# Side chains at an antibody interface with a WHG domain

The target is a WHG domain-containing protein from Sphaerotilaceae.

Target sequence: GEAATLRSAANAFFGFYRENPRDLDLGFYLFQGLQPRGLTPQLNEQLNARLRAALAPAQRALAQLGLGERDALAEVTALFAHTVGLLLLSHTGRIRMFHQESQGLFDRYLDALVERALGRTQGAAR

Starting antibody Fv, with each chain numbered sequentially: VH: QVQLVQSGAEVKKPGSSVKVSCKASGGTFRNYAISWVRQAPGQGLEWMGGILPIEGTTNYAQKFQGRVTITADESTSTAYMELSSLRSEDTAVYYCARPYGRSSLLYGVDIWGQGTMVTVSS VL: DIQMTQSPSTLSASVGDRVTITCRASQSISKYLAWYQQKPGKAPKLLIYKASSLQSGVPSRFSGSGSGTEFTLTISSLQPDDFATYYCQQTNGPPPTFGGGTKVEIK

All structures and effects on binding described here are computed predictions, not measurements.

## 1. VH E55, VH N59 and VL K50

The substitutions are E to N at position 55 and N to T at position 59 of VH, with K to Y at position 50 of VL. The complex is predicted to be much weaker than that of the parent, here the starting antibody.

In the parent, VH E55 hydrogen-bonds to target S90 and S102, VH N59 grazes target H99, and VL K50 forms a salt bridge with target D111. The variant cannot be placed reliably. Losing either charge could matter, but the effects cannot be separated.

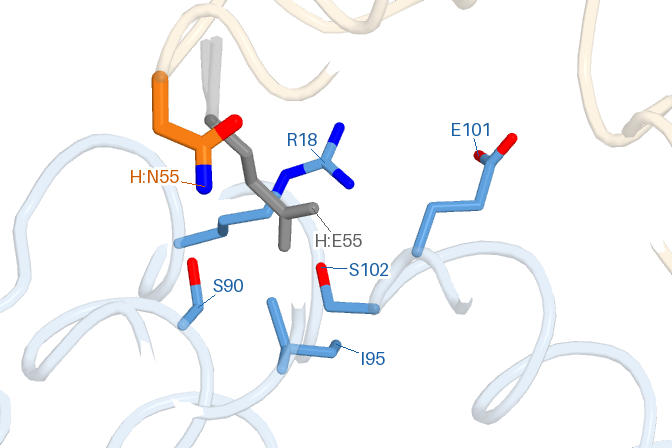
VH E to N at position 55, overlaid on the parent's pose, with the old side chain gray, the new one orange and target residues including S90 and S102 blue. The close-ups each come from a single predicted structure, whose polar contacts are dashed; the text follows the consensus of the predictions, so the two can differ.

## 2. VH N31, VH E55 and VL K31

After N to L at position 31 and E to D at position 55 of VH, plus K to F at position 31 of VL, the binder is expected to hold the target far more loosely than the parent does.

VH N31 normally hydrogen-bonds to target R18 and E19, and VL K31 pairs with target E115. Leucine and phenylalanine lack polar side-chain groups, while aspartate may be too short to reach the serines that VH E55 contacts. No dependable pose emerges to test these ideas.

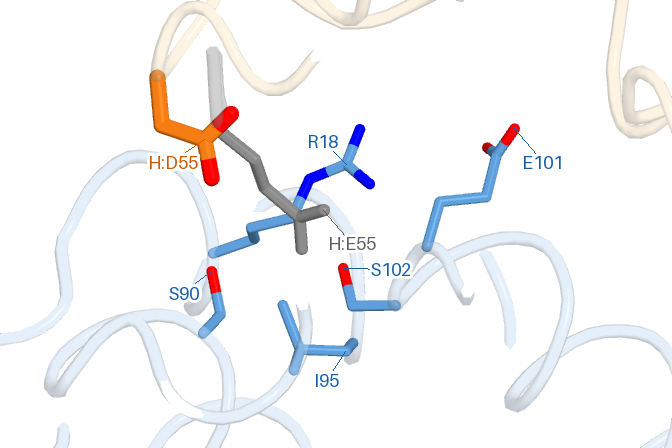
VH E to D at position 55, overlaid on the parent's pose, near target S90 and S102.

## 3. VH L52, VL Y32 and VL N92

This design combines L to Q at position 52 of VH with Y to K at position 32 and N to Q at position 92 of VL. The predicted result is a large setback.

In the parent, VH L52 rests against target E101, VL Y32 hydrogen-bonds to target D111, and VL N92 to target R108. Lysine might seem a natural partner for aspartate, but charge helps only if the geometry suits it. The variant's contacts remain unresolved.

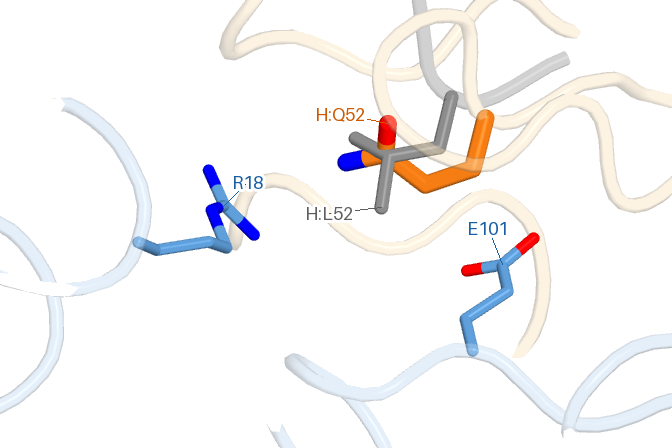
VH L to Q at position 52, with target R18 and E101.

## 4. VH T57 and VH Y107

Carrying T to K at position 57 and Y to R at position 107 of VH, the binder forms a weaker predicted interaction than the parent.

VH T57 lies against target R96, where lysine could meet repulsion. VH Y107 touches and hydrogen-bonds to target D111, and arginine replaces its ring with a flexible, charged chain. Without a trustworthy pose, either explanation is tentative.

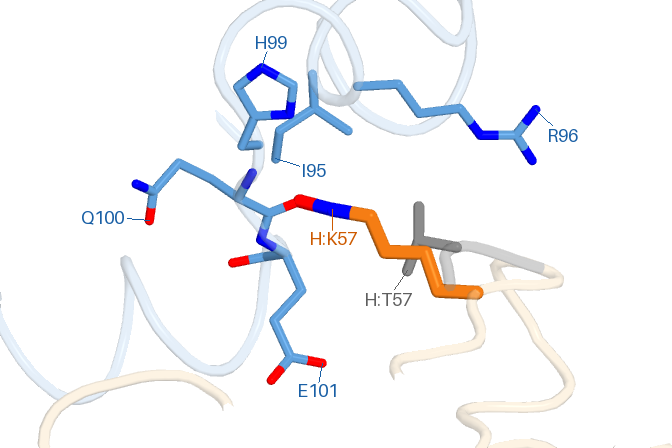
VH T to K at position 57, with target R96, H99, Q100 and E101.

## 5. VH S103 and VH L105

With S to G at position 103 and L to Q at position 105 of VH, the modelled complex is much weaker than the parent's.

These CDR-H3 residues only brush target Q103 and E101, respectively, so direct contacts do not explain the loss. The variant has no settled pose; added flexibility from glycine or the loss of a hydrophobic side chain may disturb the loop.

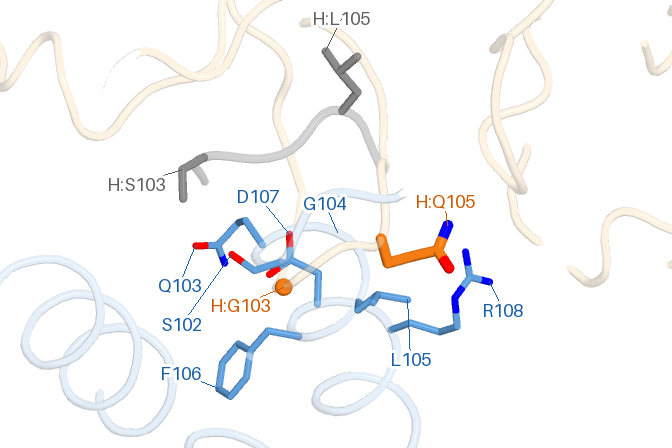
VH S to G at position 103 and L to Q at position 105, overlaid on the parent's pose, beside target S102 through R108.

## 6. VL Y32

After Y to Q at position 32 of VL, the predicted hold on the target is far looser than the parent's.

Tyrosine hydrogen-bonds to target D111. Glutamine can also donate hydrogen bonds, yet this substitution alone leaves the binding pose uncertain. The position probably needs the reach and rigidity of the ring as well as a donor. Losing this tyrosine may also have contributed in design 3.

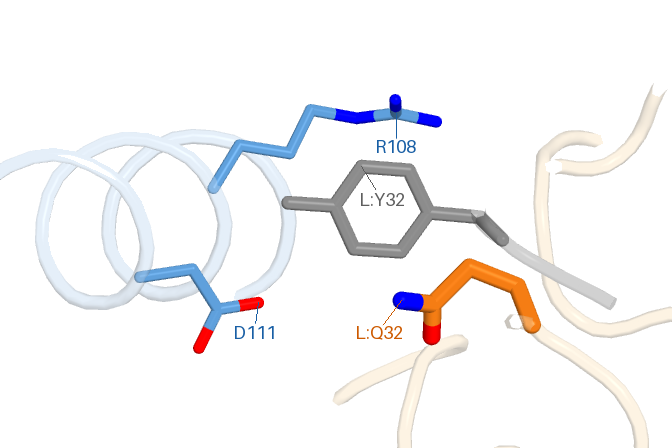
VL Y to Q at position 32, with target R108 and D111.

## 7. VH L52, VL Y32 and VL N92

Here L to E at position 52 of VH joins Y to N at position 32 and N to L at position 92 of VL. The computed outcome is a large setback.

Glutamate brings negative charge to a position beside target E101, and leucine cannot reproduce the side-chain hydrogen bond from VL N92 to target R108. No reliable pose results. Because VL Y32 is also lost, this says little about the other positions individually.

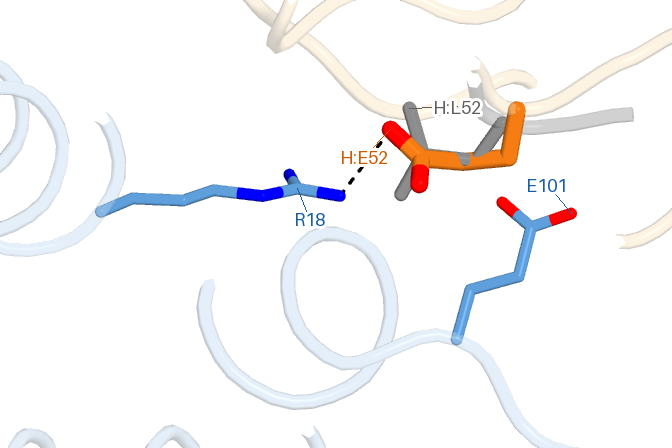
VH L to E at position 52, with target R18 and E101.

## 8. VL P94

Carrying P to Y at position 94 of VL, the binder is predicted to interact more strongly than the parent.

Proline only skims target H99 and Q100. Tyrosine lies against target E101 and hydrogen-bonds to it, plausibly because its long ring delivers a donor that proline lacks. VH T57 also trades target R96 for the H99 to E101 loop, including a hydrogen bond to the Q100 backbone. VH N31 loses its bond to target R18, and VH I54 its contact with target E19. This design becomes the parent.

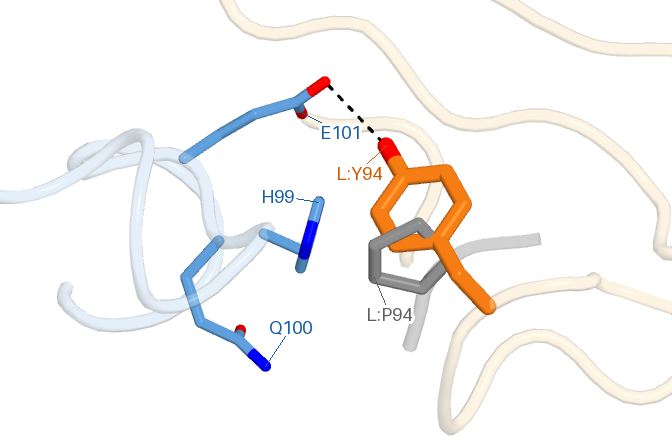
VL P to Y at position 94, with target H99, Q100 and E101.

## 9. VH L106

With L to F at position 106 of VH, the complex is expected to be much less stable than the parent's.

Leucine nestles against target D107 and R108, residues whose carbon atoms offer packing surface despite their charges. Phenylalanine is also hydrophobic but yields no convincing pose, suggesting that size and shape matter here.

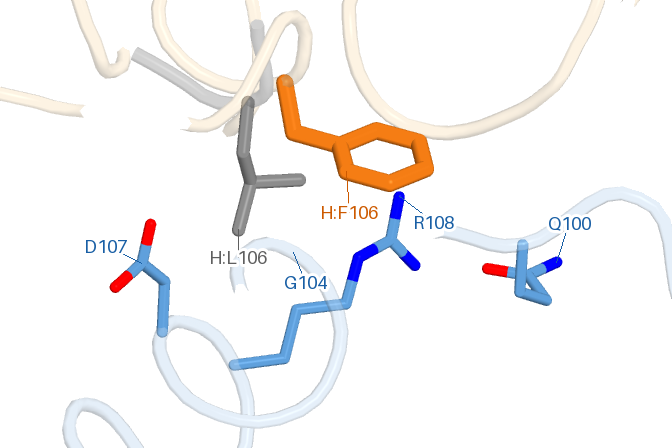
VH L to F at position 106, with target G104, D107 and R108.

## 10. VL N92

After N to Y at position 92 of VL, the modelled binder holds the target more loosely than the parent does.

Asparagine hydrogen-bonds to target R108 through both backbone and side chain. Tyrosine keeps the backbone bond but replaces the other with packing, apparently a poor exchange. VH T57 also loses contact with target H99 and its bond to the Q100 backbone.

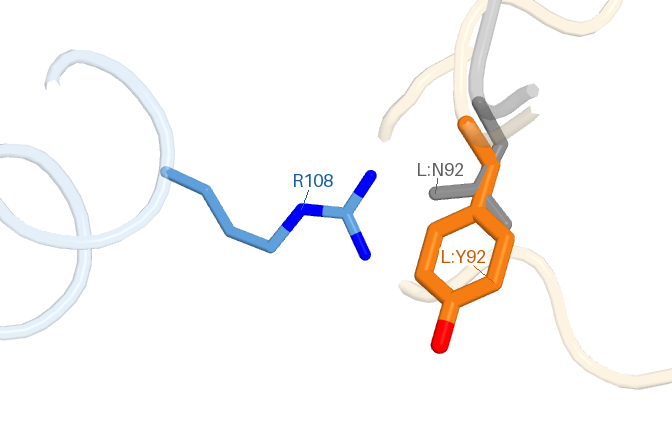
VL N to Y at position 92, with target R108.

## 11. VH S104 and VL K50

The substitutions are S to Y at position 104 of VH and K to R at position 50 of VL. Together they are a predicted setback.

Serine's hydrogen bonds to target D107 give way to tyrosine contact with target E101. Arginine, like lysine, bridges to target D111 while sitting near the positive target R7. Elsewhere, VH Y107 loses its bond to target D111, and VL K31 approaches target R7. The lost serine bonds are a plausible cause, though neither substitution is tested alone.

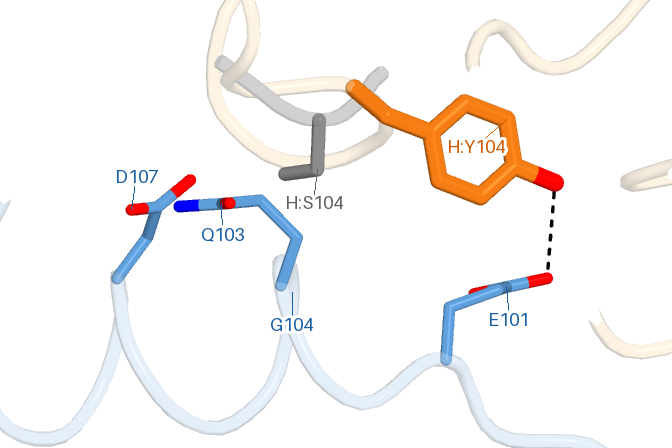
VH S to Y at position 104, with target E101, Q103 and D107.

## 12. VH L106 and VH Y107

Carrying L to I at position 106 and Y to M at position 107 of VH, the binder has a far weaker computed interaction than the parent.

Both original residues touch target D107. Isoleucine branches closer to the backbone than leucine and may fit differently, while methionine lacks the hydroxyl that bonds to target D111. The pose is indeterminate, and either substitution could be responsible.

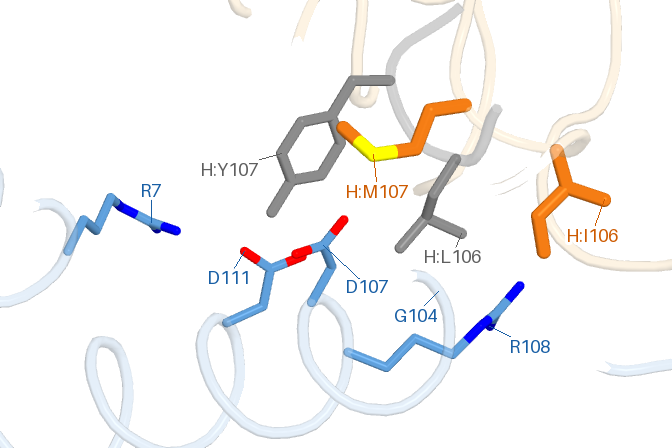
VH L to I at position 106 and Y to M at position 107, with target D107, R108 and D111.

## 13. VL N92

With N to R at position 92 of VL, the complex is predicted to be weaker than the parent's.

The backbone bond to target R108 survives, but the side-chain bond is replaced by neighboring positive charges. VH N31 regains its bond to target R18 without rescuing the design. Both this result and design 10 suggest that asparagine's compact hydrogen-bond acceptor suits target R108.

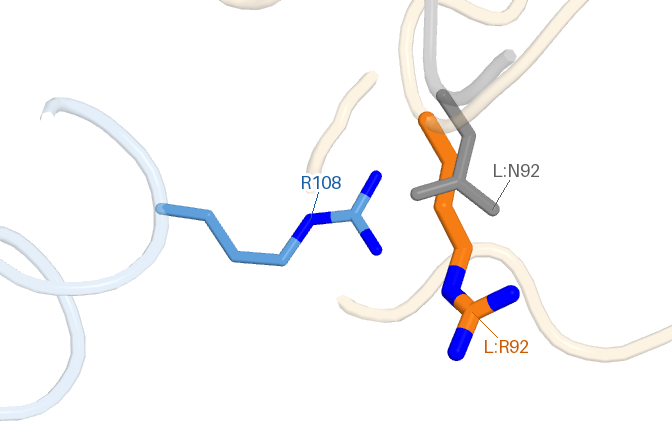
VL N to R at position 92, with target R108.

## 14. VH E55 and VL G93

After E to S at position 55 of VH and G to E at position 93 of VL, the expected hold is far looser than the parent's.

VH E55 bonds to target S90, S102 and, through its backbone, R96, while touching I95. Serine probably cannot span this site. VL G93 has only glancing contact with target R108, though replacing glycine can strain a loop. The variant's placement is too uncertain to distinguish these effects.

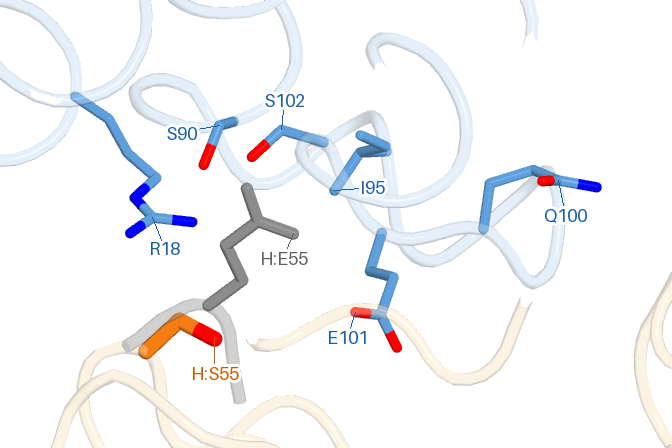
VH E to S at position 55, with target S90, I95 and S102.

## 15. VH I54 and VH R102

This design makes I to M at position 54 and R to D at position 102 of VH. The prediction is an improvement.

Methionine rests against target R18, as isoleucine does. The old arginine only grazes target G15, E19 and Q103, whereas aspartate forms a salt bridge with target R18 and a backbone hydrogen bond to target Q103. Charge complementarity is an attractive explanation, but methionine may contribute too. Both substitutions enter the parent.

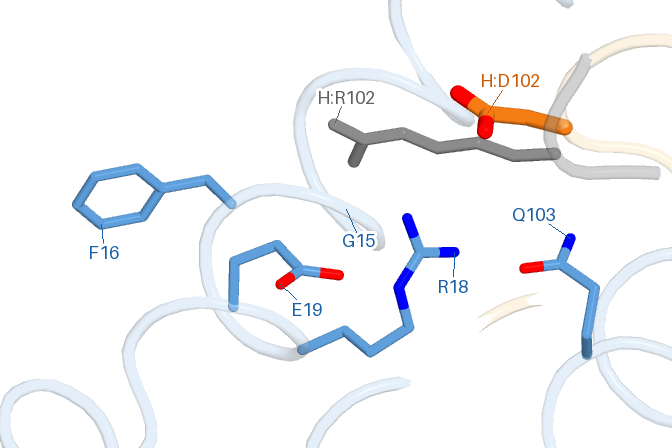
VH R to D at position 102, with target G15, R18, E19 and Q103.

## 16. VH N31, VL Y32 and VL Y94

Carrying N to L at position 31 of VH, with Y to N at position 32 and Y to F at position 94 of VL, the binder forms a much weaker predicted interaction than the parent.

The original residues hydrogen-bond to target E19, D111 and E101, respectively. Leucine and phenylalanine remove donors, and asparagine lacks tyrosine's reach. No credible pose is found. With VL Y32 changed again, the value of the VL Y94 hydroxyl remains unproven.

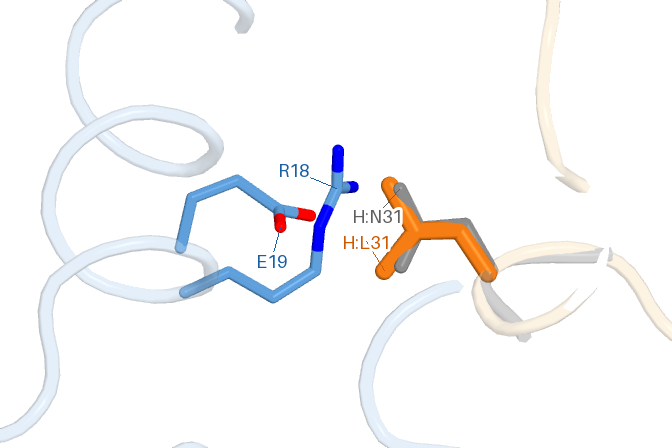
VH N to L at position 31, overlaid on the parent's pose, with target R18 and E19.

## 17. VH L52, VH S103 and VL P96

With L to R at position 52 and S to H at position 103 of VH, plus P to A at position 96 of VL, the modelled complex binds more tightly than the parent's.

Arginine retains leucine's contact with target E101 and adds a hydrogen bond to target S102, despite nearby target R18. Histidine, like serine, only brushes target Q103 and D107, and neither residue at VL 96 makes steady contact.

VH T57 gains packing against target Q100, and VH D102 against target R18, though it now sits near the like-charged target E19. VH E55 loses its packing with target S102, and VH Y107 lets go of target D111. Arginine's new bond may help, but credit belongs to the combination, which is carried forward.

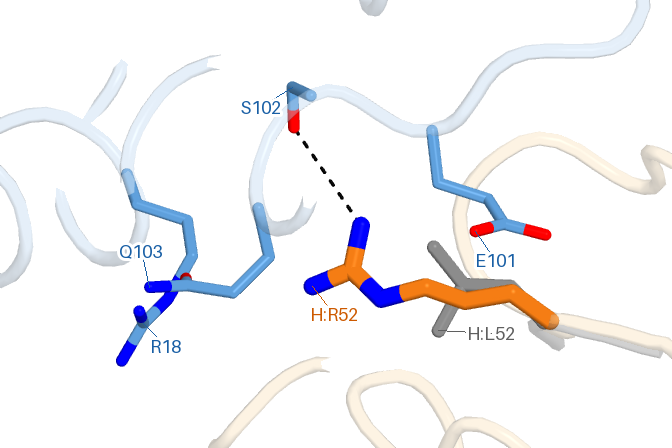
VH L to R at position 52, with target R18, E101 and S102.

## What the target wants from a binder

Design 17 is the best overall, with a confidently modelled interface and far better predicted binding than the start. It carries VH R52, M54, D102 and H103, and VL Y94 and A96.

Final sequences: VH: QVQLVQSGAEVKKPGSSVKVSCKASGGTFRNYAISWVRQAPGQGLEWMGGIRPMEGTTNYAQKFQGRVTITADESTSTAYMELSSLRSEDTAVYYCARPYGDHSLLYGVDIWGQGTMVTVSS VL: DIQMTQSPSTLSASVGDRVTITCRASQSISKYLAWYQQKPGKAPKLLIYKASSLQSGVPSRFSGSGSGTEFTLTISSLQPDDFATYYCQQTNGYPATFGGGTKVEIK

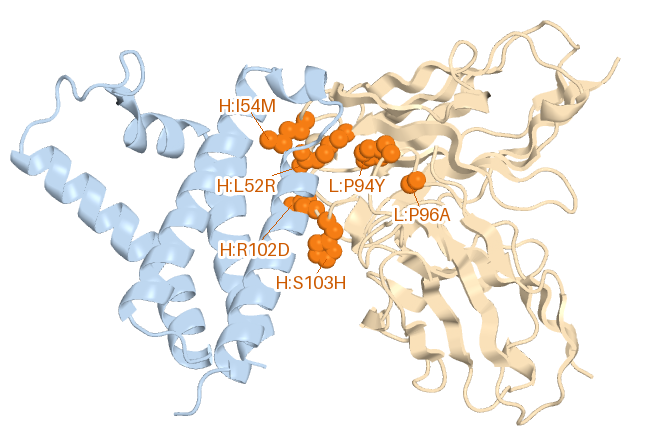
The whole final complex, with the target pale blue, the binder pale orange and side chains that differ from the start as orange spheres.

Along the target helix bearing D107, R108 and D111, the predictions favor tyrosine at VL 32, a compact acceptor such as asparagine at VL 92, and leucine at VH 106. Single substitutions support each choice. Less directly, they favor a small hydrogen-bonding serine at VH 104, tyrosine at VH 107, and lysines at VL 50 and VL 31 to pair with target D111 and E115.

Around target H99 to S102, they favor tyrosine at VL 94, the only gain traced to one substitution. Threonine at VH 57, a long arginine at VH 52 and glutamate at VH 55 complete this patch. At target R18 and E19, they favor aspartate at VH 102, a hydrophobic residue at VH 54 and asparagine at VH 31. These other preferences rest on contacts and combined substitutions.

The predictions argue against removing the ring at VL 32, putting phenylalanine at VH 106, placing a bulky or positive side chain at VL 92 and, less certainly, shortening VH 55. Here the gains come where an established contact is preserved or a marginal one gives way to a new polar interaction.